The target, a nitroreductase family deazaflavin-dependent oxidoreductase from a Chloroflexota bacterium (possibly one domain of it), has this sequence: MTPPRPVLRVLWSLHRVLRRATGGHIGTRRAHGDRLGTLFLHTVGRKSGQPRANGLFYLVDGSDLVVVASNAGAETEPAWWLNLRDRPEAEVEIGGERQPVRARAANAGEAARLWPRLDAGNPEFIAYRAKARRPITVVILERRRPLPVDI
The binder is a nanobody of 125 residues, numbered here sequentially along the chain, and it starts as: QVQLQESGGGLVQAGGSLRLSCAASGRISSEAVFGWFRQAPGKEREFVAAIYLSDGSTKYVDSVKGRFTISRDNSKNTVYLEMNSLKPEDTAVYYCGAVQYNTEYVRHEELYQYWGQGTQVTVSS

Predicted structure:
Amino acid sequence: MTPPRPVLRVLWSLHRVLRRATGGHIGTRRAHGDRLGTLFLHTVGRKSGQPRANGLFYLVDGSDLVVVASNAGAETEPAWWLNLRDRPEAEVEIGGERQPVRARAANAGEAARLWPRLDAGNPEFIAYRAKARRPITVVILERRRPLPVDI
Amino acid sequence: QVQLQESGGGLVQAGGSLRLSCAASGRISSEAVFGWFRQAPGKEREFVAAIYLSDGSTKYVDSVKGRFTISRDNSKNTVYLEMNSLKPEDTAVYYCGAVQYNTEYVRHEELYQYWGQGTQVTVSS
């Protein structure tokens, strides 16, 4: 049973107020339906070999996490996506917990299905695609189990 | 854990100036982003300005470009917002936010991990 829209607006308003009042300790937003969450994506810099991290919006699609390599509509792809193309094994941090993922580009069918959901969560993605002189990649972060260390 | 404390708010006449400070305590990453947001009564919190600690680059909402300047103190964990040519429409509680990692979504409050309690700026006509 889904609450009515006025109740949802009140719940979201209270959440924002509580987050602001507590100085940021509650600040991690989880995805729900078409509501985007936030995560931190940890990659390895392809040039430097150093740890890198980026804050991104995400959706949940089945067991996968979905992020957008928009670079705010810039002509160049974001460094984190270039890092992942070089080394697709990465970690995401949601709610302070890290978990391993493997990155890949969405195929055309997946992108066509996911863009309406992404745009509903952040309409700026529409403007970013119009601004960019390149296709903006939808990136699938597949959850990955750690390899066993002992047998 | 990072704690943020804003200061420098107050009452000022239209056309006047104020300088807000955001003092951060705790460990701050060299990749961190600081942002200023503001909230007028009955309105949603809106983005004002951001600064990337990694390279000093800045972003502004259009309504404050040319009037407001965000900056940082290289020797301290302090970020400033210099506000000139203030208008009654700038009246709001100003909040400092921070995130320990780089983000392209600096205009979105959802990407900030830590927030101060806010400082009131009132611009009289």

The site on the target is a mostly hydrophobic patch with charged and polar edges. Its center is a set of strand residues: Thr38, Phe40, His42, Ala53, Gly55, Leu56 and Phe57. Around them sit the helix residues Arg19, Glu124, Phe125 and Tyr128, and loops carrying Ile26, Arg29, Ser70, Asn71 and Ala72. The nanobody covers this patch almost entirely with its third binding loop, CDR3. In the starting design, binder Tyr101, Tyr105 and Leu111 lie against the greasy center, Glu104 hydrogen-bonds at the Ser70-Asn71 loop, and Glu110 forms a salt bridge with target Arg29. All structures and binding effects described here are computed; they are plausible, but none has been measured.

The first mutant carries threonine in place of Val99, near the start of CDR3. It is predicted to be affinity-enhancing, so Thr99 enters the working design. Val99 packs against target Phe40, whereas Thr99 has only slight contact with it. The substitution therefore gives up hydrophobic contact and still comes out ahead, and the contacts do not explain why.

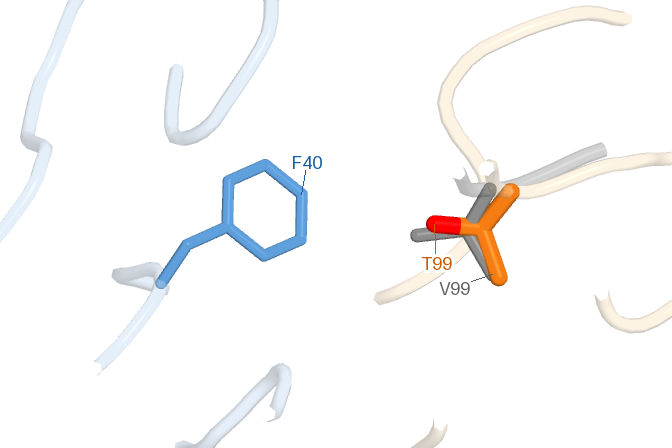
Threonine in place of binder Val99 (old side chain gray, new one orange), beside target Phe40 (blue). The close-ups each come from a single predicted structure, whose polar contacts are dashed; the description keeps to bonds found in a majority of the models.

The next mutant has methionine in place of Tyr101, a CDR3 residue resting on target Phe40, His42 and Ala53. It looks like a worse binder than the working design in the model, and Tyr101 stays. Met101 still reaches Phe40 and Ala53 but loses His42. Elsewhere, a salt bridge between binder Glu109 and target Arg19 disappears, as does an unfavorable approach of binder Arg45 to the same arginine. A likely reason is that a flexible, non-aromatic chain covers this surface less well than a flat ring.

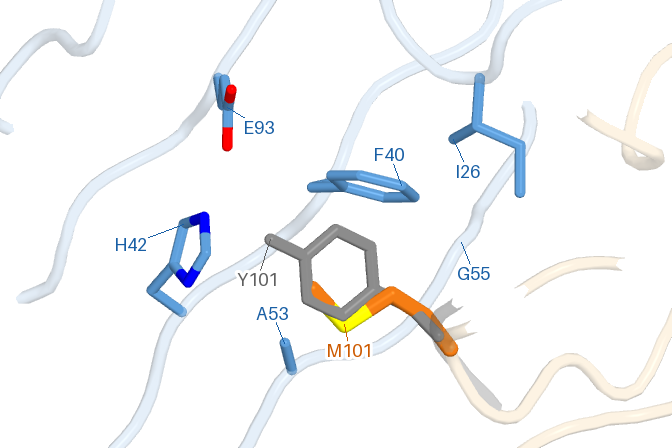
Methionine in place of binder Tyr101, shown with target Phe40, His42, Ala53 and neighboring residues.

Tyrosine in place of Leu111 comes next, at the CDR3 position that sits on target Thr38, Gly55, Leu56 and Phe57. The modelled result is a much weaker hit than the working design, which keeps Leu111. The leucine fills a hydrophobic spot in the middle of the interface; with tyrosine there, the model no longer settles on a reliable placement, so no new contacts can be read. The ring is probably too bulky for the space leucine occupies.

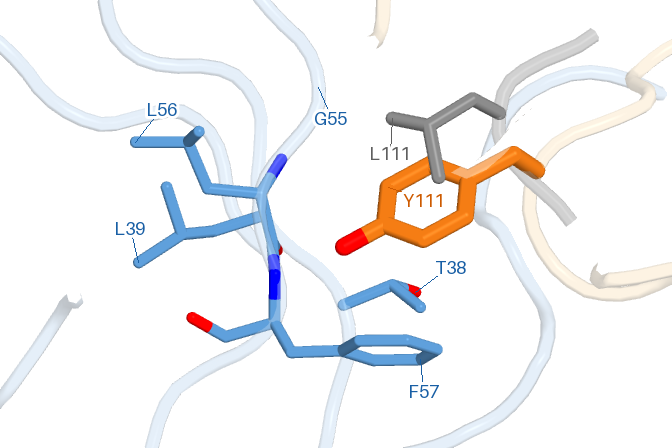
Tyrosine in place of binder Leu111, shown with target Thr38, Leu39, Gly55, Leu56 and Phe57.

Position 101 returns with phenylalanine in place of Tyr101, a change that removes only the hydroxyl group. The expected consequence is preserved binding, about level with the working design, which is left unchanged. Phe101 keeps all three of tyrosine's neighbors on the target: Phe40, His42 and Ala53. This suggests that the aromatic ring does the work here and that the hydroxyl adds little.

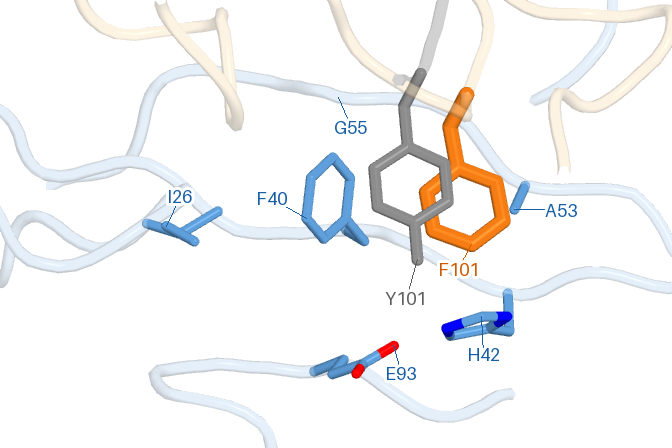
Phenylalanine in place of binder Tyr101, shown with target Phe40, His42, Ala53 and neighboring residues.

A further mutant puts arginine in place of Tyr101. It is predicted to be affinity-lowering, and Tyr101 remains. Arg101 still lies on Phe40 and Ala53 and gains a salt bridge with target Glu93, but it loses His42. The new charge pair evidently does not make up for the change; one plausible reason is the cost of placing a charged side chain in a largely hydrophobic area where an aromatic ring used to lie.

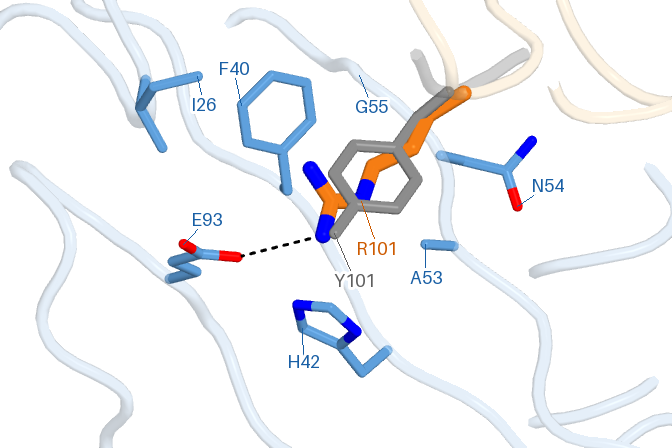
Arginine in place of binder Tyr101, shown with target Phe40, His42, Ala53, Glu93 and neighboring residues.

Attention moves to the polar edge, with tyrosine in place of Glu104. This mutant looks like a far worse binder than the working design, by prediction, and Glu104 is retained. The glutamate hydrogen-bonds to target Ser70 and to the backbone of Asn71, and also packs against Asn71. Tyr104 keeps the packing on Asn71 and adds Pro78, but both hydrogen bonds are gone. The loss of those polar contacts probably outweighs the extra surface.

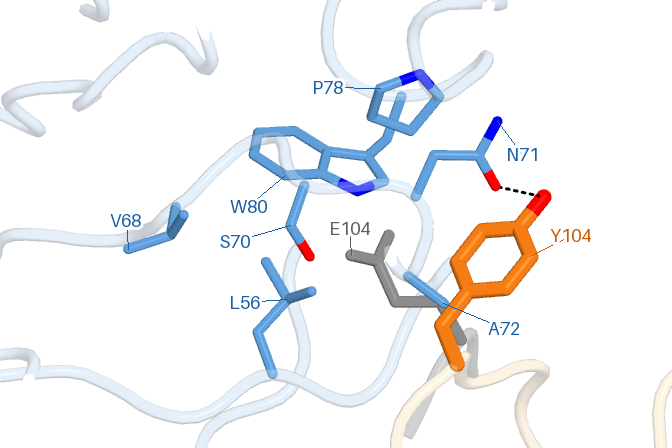
Tyrosine in place of binder Glu104, shown with target Ser70, Asn71, Pro78 and neighboring residues.

Histidine in place of Glu104 tests a smaller ring that can still hydrogen-bond. The model rates it a weaker hit than the working design, and Glu104 stays again. His104 keeps the hydrogen bond to Ser70 but loses the one to the Asn71 backbone, and it packs on target Ala72 instead of Asn71. Binder Trp115 also picks up contact with target Ile26. Keeping only part of the glutamate's hydrogen bonding appears to be insufficient.

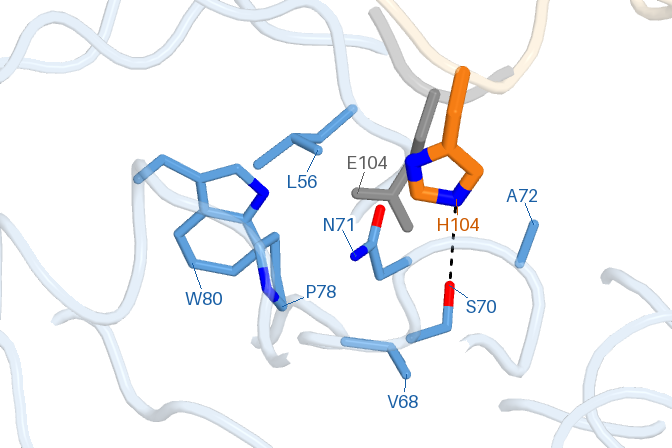
Histidine in place of binder Glu104, shown with target Ser70, Asn71, Ala72 and neighboring residues.

A double mutant follows: isoleucine in place of Thr99 and arginine in place of Tyr112. The predicted consequence is strongly weakened binding, and neither substitution is kept. Thr99 has only slight contact with Phe40, and Tyr112 has no steady contact with the target at all. The model finds no trustworthy placement for the altered binder, so the contacts cannot say what goes wrong, or which of the two changes is responsible.

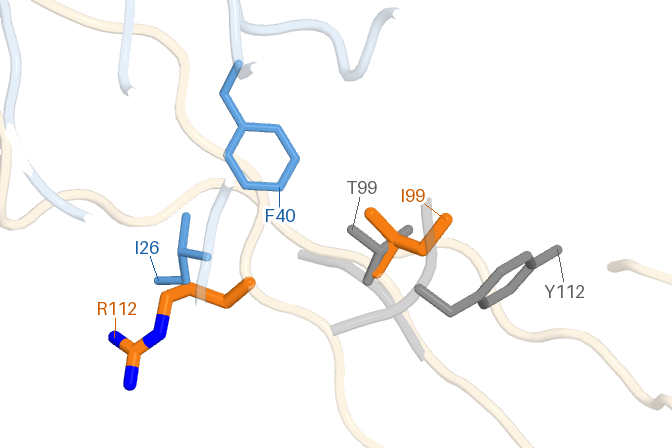
Isoleucine in place of binder Thr99 and arginine in place of binder Tyr112, laid onto the earlier design's pose, with target Ile26 and Phe40.

Another double mutant has glutamate in place of Asn102 and methionine in place of Leu111. It is predicted to be affinity-enhancing, and both substitutions join the working design. Residue 102 meets target Gly55 through a hydrogen bond between the two backbones, which survives the change of side chain. Met111 rests on the same four residues as Leu111 did: Thr38, Gly55, Leu56 and Phe57. Methionine is flexible and hydrophobic, which fits its keeping this contact, but the listed contacts are unchanged and do not account for the gain or divide it between the two edits.

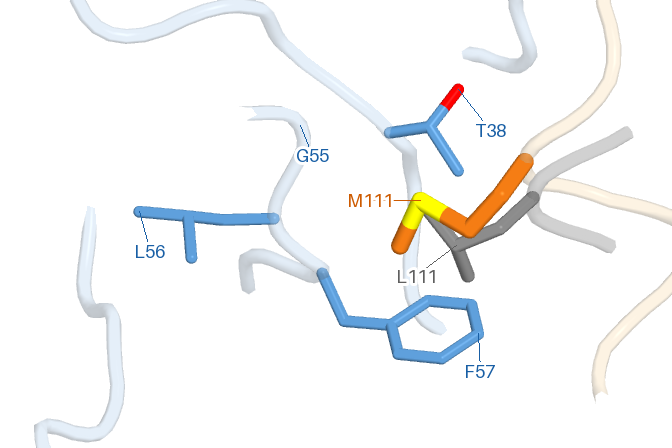
Methionine in place of binder Leu111, shown with target Thr38, Gly55, Leu56 and Phe57.

Next come valine in place of Tyr101 and aspartate in place of Glu104, together. The pair looks like a worse binder than the working design in the predictions, and both original residues stay. Val101 touches Phe40, Ala53 and Asn54 but not His42. Asp104 still hydrogen-bonds to the Asn71 backbone, but it loses Ser70 and the backbone of Ala72, which Glu104 reaches in the current working design. The binder also shifts on the target. Aspartate's shorter side chain may explain its lost hydrogen bonds, though the drop cannot be assigned to either edit alone.

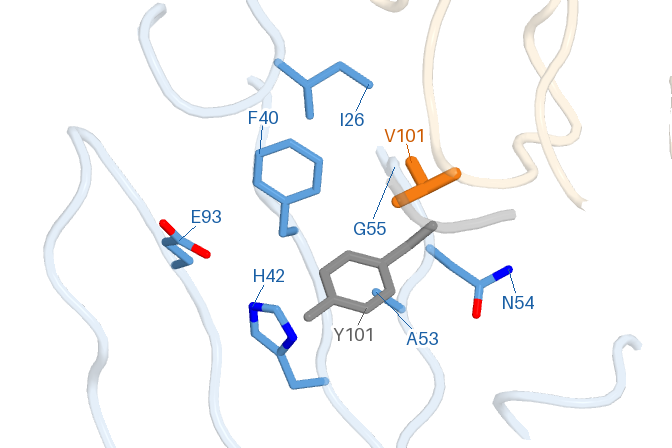
Valine in place of binder Tyr101, shown with target Phe40, His42, Ala53, Asn54 and neighboring residues.

Leucine in place of Thr103 alters a CDR3 residue that packs on target Gly55 and hydrogen-bonds to its backbone. The modelled outcome is a comparable hit to the working design, which keeps Thr103. Leu103 still packs on Gly55 but, having no polar group, gives up the hydrogen bond. Nearby, Glu104 gains contact with Leu56 and Tyr105 with Tyr128, while Met111 loses Gly55. These gains and losses may roughly cancel.

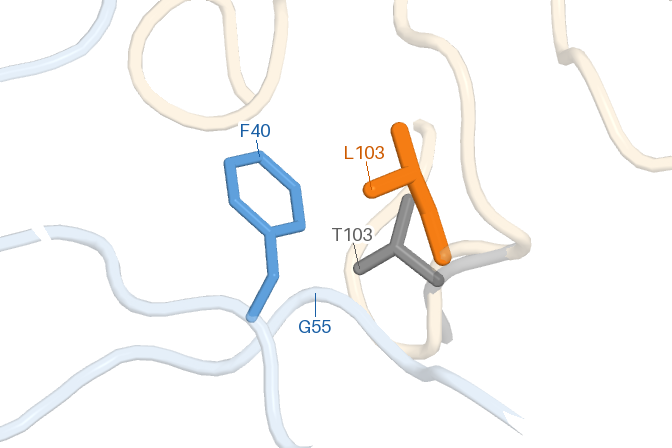
Leucine in place of binder Thr103, shown with target Phe40 and Gly55.

Isoleucine in place of Tyr105 removes an aromatic residue that lies on target Leu56, Phe57 and Phe125 and hydrogen-bonds to Ser70. The expected consequence is severely weakened binding, and Tyr105 is kept. Ile105 still touches Leu56 and Phe57 but loses both Phe125 and the hydrogen bond. The binder shifts, and Glu110 and Met111 lose contact with Phe57, Met111 also with Leu56. Isoleucine offers neither a ring nor a polar group, which probably accounts for the direct losses.

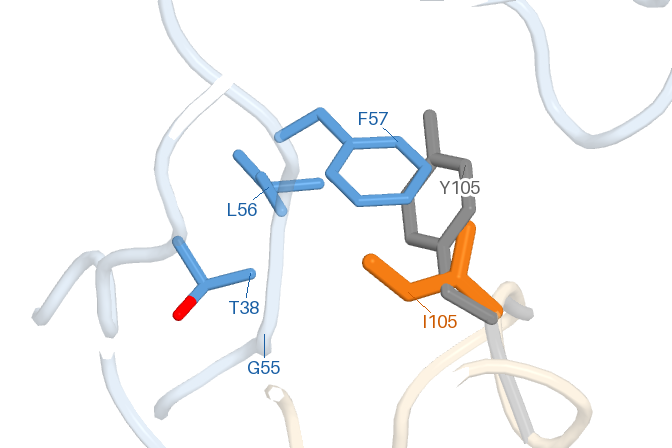
Isoleucine in place of binder Tyr105, with the old binder laid onto the new pose and target Thr38, Gly55, Leu56 and Phe57 drawn.

Toward the end of CDR3, isoleucine replaces Gln113, which packs on target Phe40. This mutant is predicted to be affinity-lowering, and Gln113 stays. Ile113 leaves Phe40 and packs on target Gly24 instead. Greater hydrophobicity does not hold the side chain against the phenylalanine, and the lost contact is a plausible, though unproven, reason for the decline.

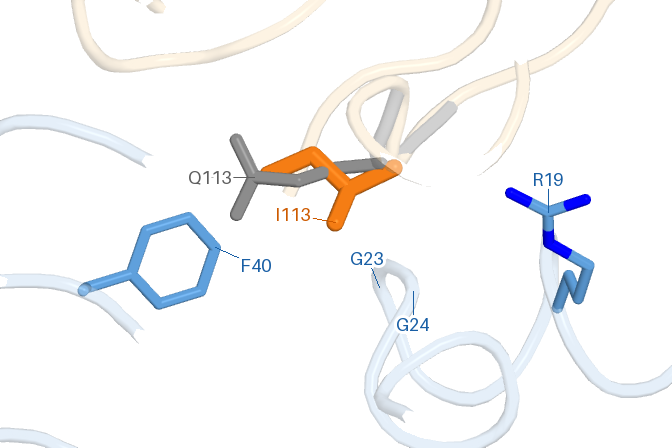
Isoleucine in place of binder Gln113, with the old binder laid onto the new pose and target Arg19, Gly23, Gly24 and Phe40 drawn.

Arginine in place of Thr99 brings a long, charged side chain to the position beside Phe40. By prediction, it looks like a far worse binder than the working design, so Thr99 remains. Arg99 makes only slight contact with Phe40 and Gly55 and gains no charged partner. A bulky charge with nothing to pair with is a likely burden at this spot.

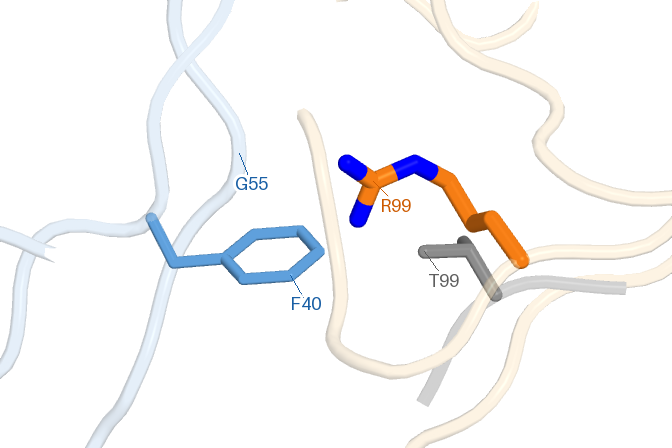
Arginine in place of binder Thr99, shown with target Phe40 and Gly55.

The last mutant has glutamine in place of Arg107, a CDR3 residue with no steady contact to the target. The model scores it as a stronger hit than the working design, and Gln107 is adopted. Gln107 hydrogen-bonds to target Glu124, and binder Arg45 now packs on Ile26. Glutamine is polar and uncharged, and the new hydrogen bond is a reasonable explanation for the gain, though the Arg45 contact may also contribute.

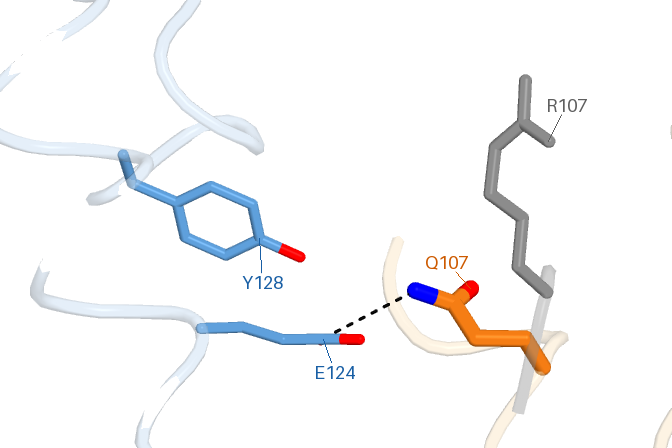
Glutamine in place of binder Arg107, shown with target Glu124 and Tyr128.

The best design overall therefore carries Thr99, Glu102, Gln107 and Met111, and is predicted to bind far better than the starting nanobody: QVQLQESGGGLVQAGGSLRLSCAASGRISSEAVFGWFRQAPGKEREFVAAIYLSDGSTKYVDSVKGRFTISRDNSKNTVYLEMNSLKPEDTAVYYCGATQYETEYVQHEEMYQYWGQGTQVTVSS

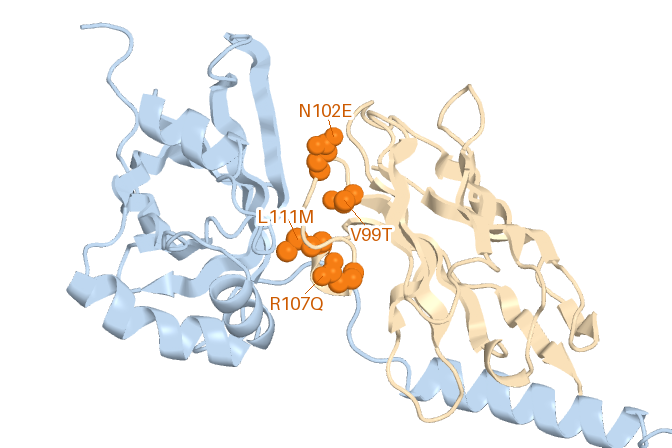
The whole final complex, target pale blue and binder pale orange, with the side chains that differ from the start as orange spheres.

For this target, the predictions favor a CDR3 that covers the hydrophobic strands and holds the polar edges with well-matched side chains. Position 101 wants an aromatic ring over Phe40, His42 and Ala53: tyrosine and phenylalanine are about equal, while methionine and arginine fall behind, as does valine in a paired change. Position 105 wants tyrosine, since isoleucine costs a great deal. Position 111 suits a flexible hydrophobic chain, leucine or methionine, and not tyrosine; methionine's share in its paired gain remains open, as does that of Glu102.

At position 104, glutamate best serves the Ser70-Asn71 loop. Tyrosine and histidine both lose out, and aspartate offers no sign of improvement, though it was tried only alongside another change. Position 107 favors glutamine, facing Glu124. Position 99 favors threonine over valine, and arginine should be avoided there; isoleucine is doubtful, having been tried only in a pair. Gln113 is better left alone than made isoleucine, while position 103 tolerates either threonine or leucine. The salt bridge from Glu110 to Arg29 is present in the first and final designs, and keeping it is sensible, though no substitution tests it directly. Above all, the predictions warn against trading a matched contact for bulk, charge or greasiness alone.